The target was a bacterial protein containing the fourth winged-helix domain of elongation factor SelB. Its binding site lay mainly on helices, with neighbouring loops and strands, and mixed nonpolar side chains with charges of both signs.

Target sequence: MDTSPAPPTPLKPRQEAFYQRVRAVYREAGMTPPSVREASRIVGAPPDAIRAMLQVGIERGEIADAGEGVYFAVETLHALAEQLRSLPPPIKVAQVRDLTGSSRRYAAAALRWLREQGKLPSSMHDN

Starting sequence of the 89-residue minibinder: MKKIKLYKTKEELKEAFKKRFTEEEADVFADYFLESYEARNSSKSPEEFNEIQNKMYEEALKNKNFSKEVILRGWAAKVLLMFDILEQN

Co-folded model of the target and the binder:
């Protein structure tokens, strides 16, 4: 543990603009995010380019890696967490699915990420 | 696909990766870059190249010498370096 940490990945201006287009696709998709393949088709860029931009977003805290190939805009998940505060516990996957109009798969991935990140209390009686 | 000329040696590629990675990591990512470069020049279409890259990506994730986080960061860096070189041609 004897080194300065590696700096974040810097982007040149054209790369930054490209990142913002990829991020916008995920923000606009909300709770039904595209796969890498779908994002590749939407943006018109190779899958590797999408993967690279998703990794940049994860390092910046702007993209959530929710596992199993599911990525969300972090802003989407934070808004979801805010909505969930008004529901009585325990929060179930089906409630999130119905609230968001998304699938059980995406609802479960979002809840898992929020719990793992400490963005949603694990016990409502604590707070 | 149109062949491109690579003006960089492996050692020069490693120096680009060493800005963010250890020497051992940079050596591996320089090799991934060279494999991607060769695949690009031998592929008949962007679709064929992308399929090969998907397979290479999945193999890279199986590398047990580095954490998954390091592999993902290195793969992204490799892709960005390829884009920079392609812009030069």

The binder met the target mostly through helices 3 and 4, while helix 1 reached the target's proline-rich N-terminal segment. Each candidate carried one substitution and was compared with the current lead, initially the starting design. All structures and effects described here were computed, and none was measured in the laboratory.

Y57Q replaced a tyrosine in binder helix 3 that lay against target R51. The substitution was predicted to destabilize the complex severely. No reliable binding arrangement emerged, so the glutamine's contacts could not be assigned. An aromatic ring offers arginine a broad, flat surface, which glutamine probably could not reproduce.

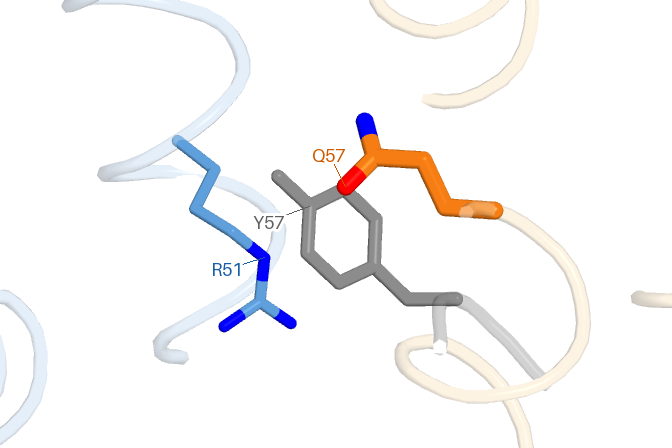
Y57Q beside target R51, with the old side chain in gray, the new one in orange and the target in blue. Throughout, dashed lines are the polar contacts of just the one model drawn; the text counts only contacts that most of the models share.

R20D reversed the charge of a helix 1 residue that rested on target P7, T9 and P10. It was predicted to be tolerated, with no clear gain, and was not retained. The aspartate made no persistent contact with the target, suggesting that the arginine's contacts had contributed little.

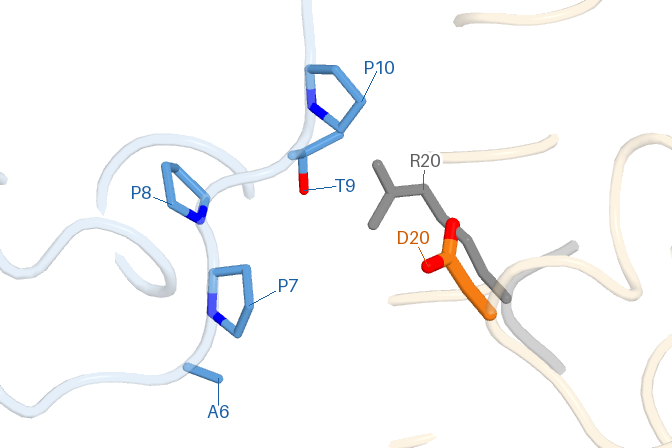
R20D alongside the target segment from A6 to P10.

In helix 4, V79N put a polar amide in place of a valine that fitted against target D48 and A52. This candidate was a far poorer predicted binder. Its placement on the target was uncertain, but asparagine plausibly paid a cost for shedding water in a space suited to a small hydrophobic group.

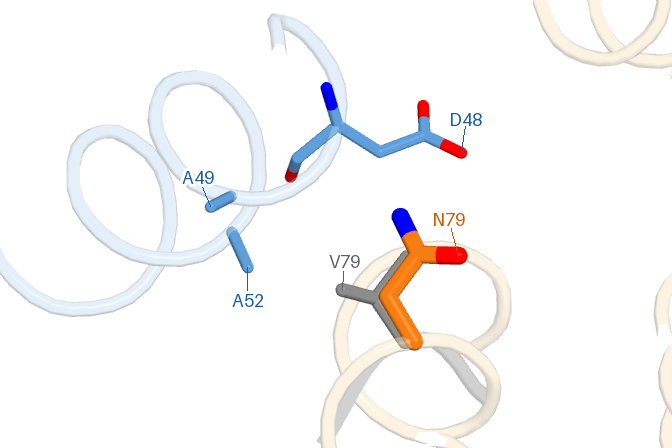
V79N laid onto the earlier design's pose, with target D48, A49 and A52.

N54E changed a helix 3 asparagine that formed a hydrogen bond with target R51. It was predicted to stabilize the complex, and the candidate became the current lead. The glutamate formed a salt bridge with R51 and lay against target P47. These interactions apparently outweighed any repulsion from target D48 nearby.

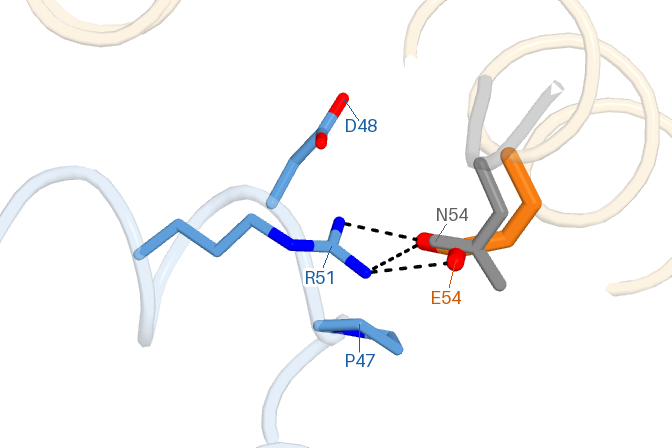
N54E with target P47, D48 and R51.

Y57E introduced another glutamate into helix 3, replacing the ring that contacted target R51. The predicted effect was severely damaging, and no dependable bound structure was obtained. Although an acid had suited position 54, position 57 seemed to need the packing surface of tyrosine more than a charge complementary to the arginine.

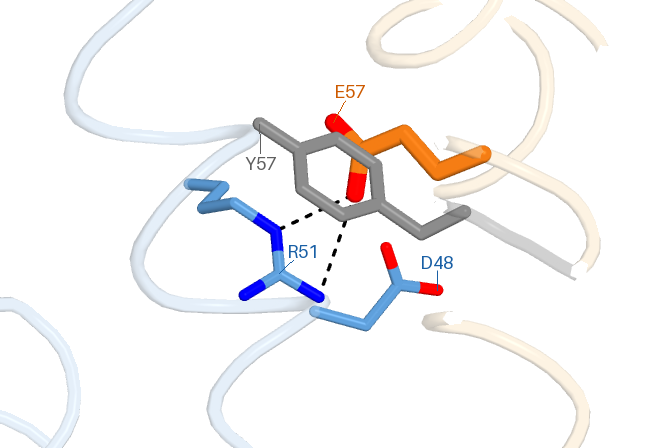
Y57E near target D48 and R51.

L80A shortened a helix 4 leucine that touched target L11. The result was a poorer predicted binder than the current lead. Alanine kept no lasting contact with the target, and since it is well suited to helices, lost hydrophobic packing was the likely cause.

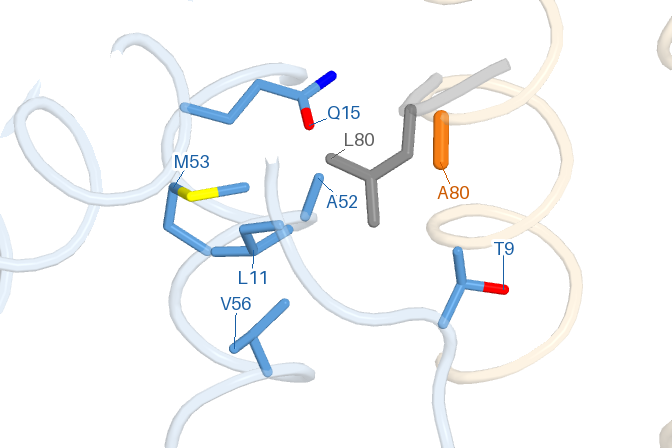
L80A among target residues including L11, Q15, M53 and V56.

E54K placed a positive charge where the binder's glutamate had paired with target R51 and touched P47. It was predicted to destabilize the complex greatly. The lysine found no stable partner, and binder N50 lost the contact it made with target P46 in the current lead. Exchanging attraction to R51 for repulsion probably accounted for the effect.

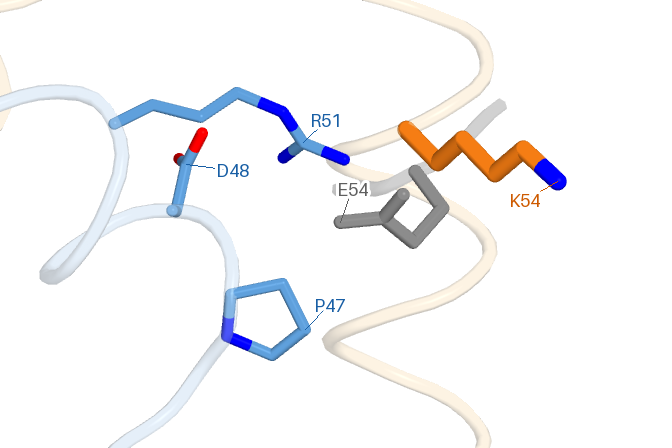
E54K with target P47, D48 and R51.

F83W enlarged an aromatic residue in helix 4 that sat against target A49. The substitution was predicted to be advantageous and joined N54E in the current lead. Tryptophan contacted target Q15 and F18, and the salt bridge between binder E87 and target R14, seen in the starting design, reappeared. The larger ring likely covered surface that phenylalanine had not reached.

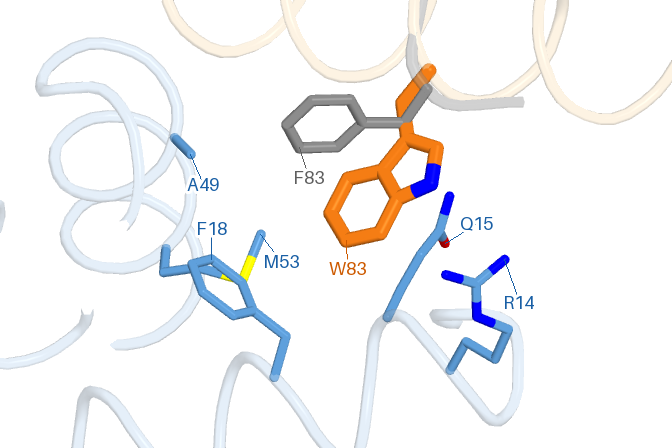
F83W among target R14, Q15, F18, A49 and M53.

K78Y exchanged a helix 4 lysine that only grazed target D48. Predicted binding was much poorer. The tyrosine likewise made only marginal contact with D48. Elsewhere, binder Q53 gained a hydrogen bond to D48, binder D84 packed against target K12, and binder N50 lost contact with target P46. These changes did not readily explain so large an effect, although removing a positive charge near D48 may have contributed.

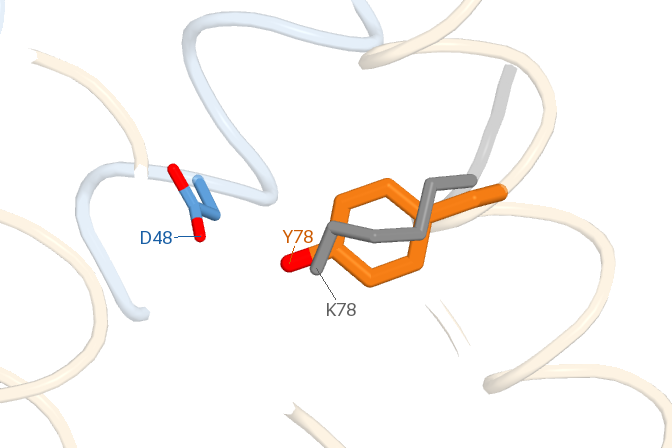
K78Y beside target D48.

W83Q replaced the binder tryptophan lying on target Q15 and F18 with a smaller, polar residue. It was predicted to be damaging. Glutamine merely brushed target Q15 and A49, and binder N50 separated from target P46, while binder R20 gained a hydrogen bond to target T9. Together with F83W, this suggested that position 83 benefited from a large aromatic surface.

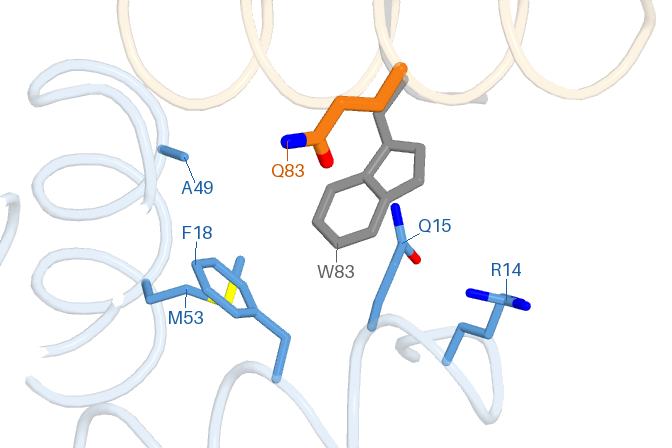
W83Q among target R14, Q15, F18, A49 and M53.

F66P altered a binder loop residue that had no sustained contact with the target. The complex was predicted to be strongly destabilized. Proline did not engage the target either, but the binder shifted, and its N50, E54 and D84 lost interactions with target P46, P47 and Q15, respectively. Proline restricts the backbone and may have distorted the connection between helices 3 and 4.

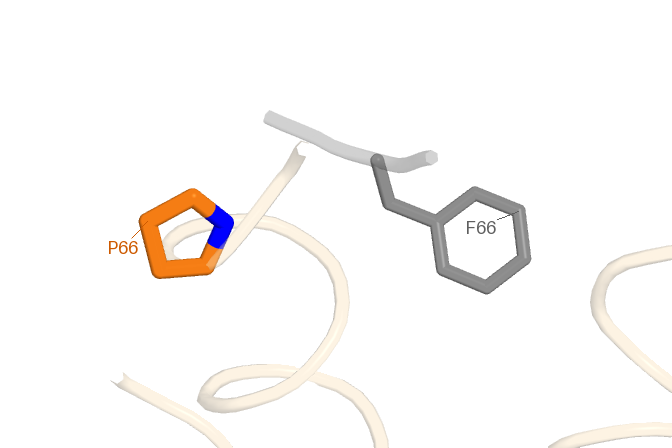
F66P with the old binder laid onto the new pose and no target residue close enough to draw.

L72K introduced a charge at a helix 4 leucine that lightly touched target Q55 and Y71. This candidate was a better predicted binder and became the current lead, keeping N54E and F83W. The lysine formed a salt bridge with target D65. Its long, flexible side chain apparently turned a marginal position into a useful charge pair.

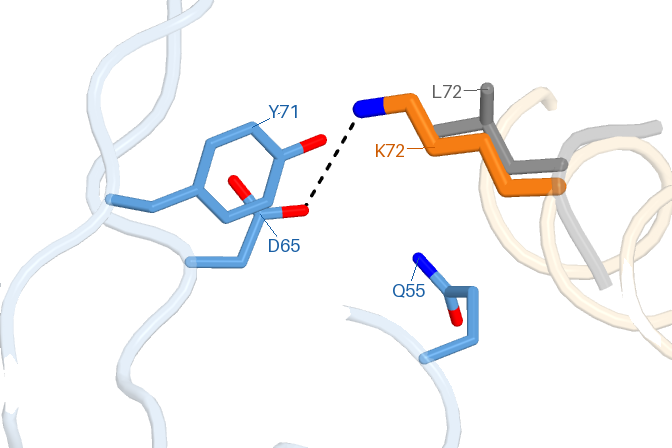
L72K with target Q55, D65 and Y71.

E54F put an aromatic ring in place of the binder glutamate that bridged to target R51 and contacted P47. The substitution was predicted to destabilize the complex. Phenylalanine lay against target R37 and P47, binder E51 gained a salt bridge with R37, and binder N50 moved from target P46 to P47. The new contacts seemingly did not compensate for losing the charge pair with target R51.

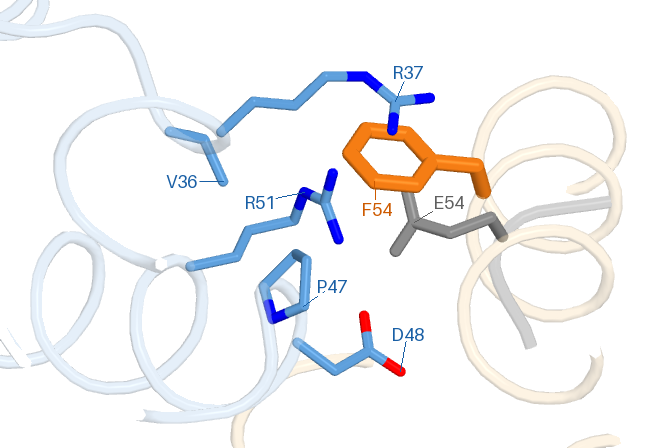
E54F with target V36, R37, P47, D48 and R51.

Y57P placed proline within helix 3, at the tyrosine resting on target R51. It was predicted to be highly damaging. Proline made no consistent target contact. Binder W83 gained contact with target R14, but binder W75 lost its hydrogen bond to target D48 and binder N50 no longer touched target P46. As with glutamine and glutamate, loss of the ring was the probable cause, here perhaps compounded by strain in the helix.

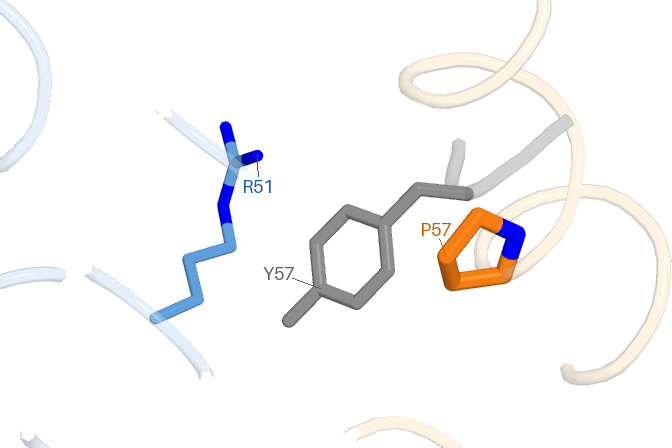
Y57P beside target R51.

W75H reduced the size of a helix 4 ring that both pressed against target D48 and formed a hydrogen bond with it. A poorer predicted binder resulted. Histidine kept the packing but not the hydrogen bond, while binder Q53 gained both kinds of contact with D48 and binder R73 met target Q55. Tryptophan probably combined surface area and hydrogen-bond geometry in a way these adjustments could not match.

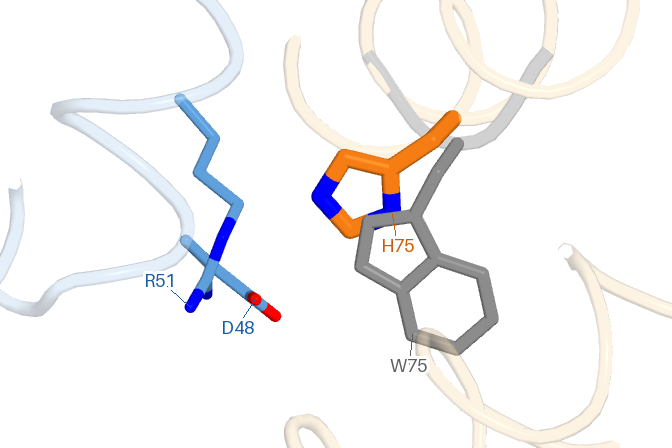
W75H near target D48 and R51.

F66L substituted leucine for the binder's loop phenylalanine, which made no regular contact with the target. The change was predicted to be tolerated, and the current lead was kept. Leucine also stayed off the target, and binder W75 lost its packing against target D48 without evident cost. The contrast with F66P suggested that the ring was dispensable if the residue remained hydrophobic and left the backbone unrestricted.

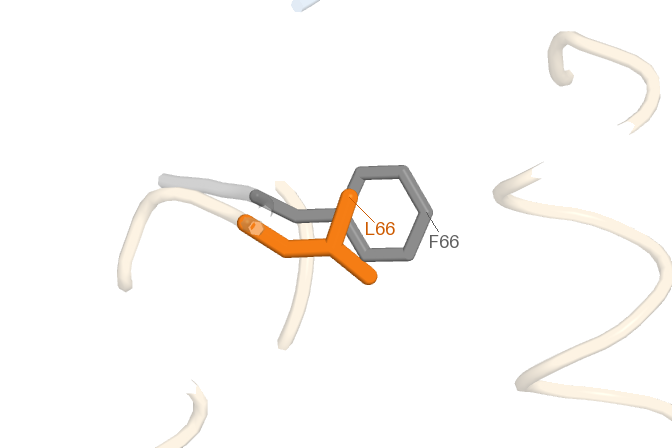
F66L, with no target residue close enough to draw.

N50D converted a helix 3 asparagine touching target P46 into its acidic counterpart. Predicted binding was essentially unchanged, and the substitution was not carried forward. Aspartate maintained the contact with P46, which probably depended more on side-chain shape than on charge.

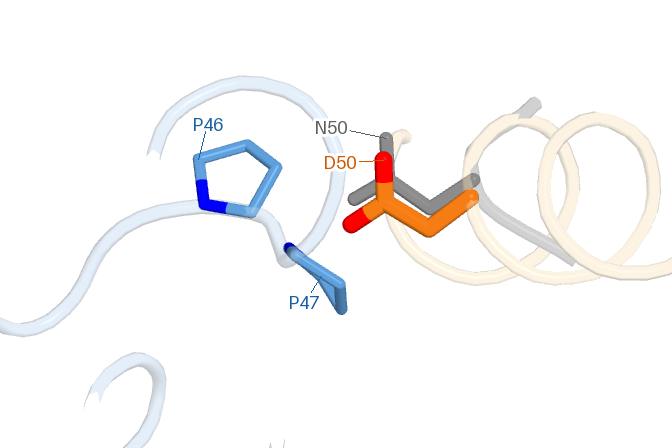
N50D beside target P46 and P47.

The best design in the series combined N54E, L72K and F83W. It was a far better predicted binder than the starting design, and its interface was modelled with confidence.

Final sequence: MKKIKLYKTKEELKEAFKKRFTEEEADVFADYFLESYEARNSSKSPEEFNEIQEKMYEEALKNKNFSKEVIKRGWAAKVLLMWDILEQN

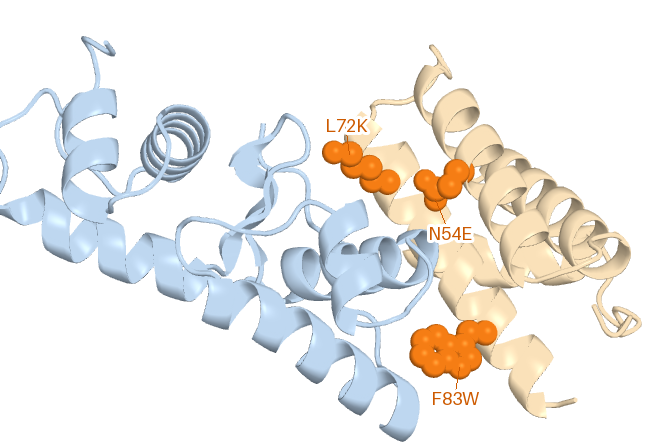
The whole final complex, with the target in pale blue, the binder in pale orange and the side chains introduced by N54E, L72K and F83W as orange spheres.

Overall, the predictions favored a binder whose helices 3 and 4 combined aromatic packing with matched charges. Target R51 was best served by glutamate at binder position 54 together with tyrosine at 57. On helix 4, the preferred residues were lysine at 72 for target D65, tryptophan at 75 for target D48, a compact hydrophobic valine at 79 against target D48 and A52, and tryptophan at 83 against target Q15 and F18. Leucine was preferable to alanine at 80, although its contact with target L11 was not among the main contacts of the final model. Binder A76 lay on target A52 and Q55, and binder D84 and E87 paired with target K12 and R14, but these positions were not varied.

The predictions disfavored removing the ring at binder position 57, replacing the acid at 54 (especially with a positive charge), placing a polar amide at 79 or 83, and shrinking the side chain at 75. Tyrosine at 78 and proline at 66 were also strongly disfavored, even though those positions made little or no target contact. Aspartate at 20 or 50 and leucine at 66 were tolerated but offered no predicted advantage.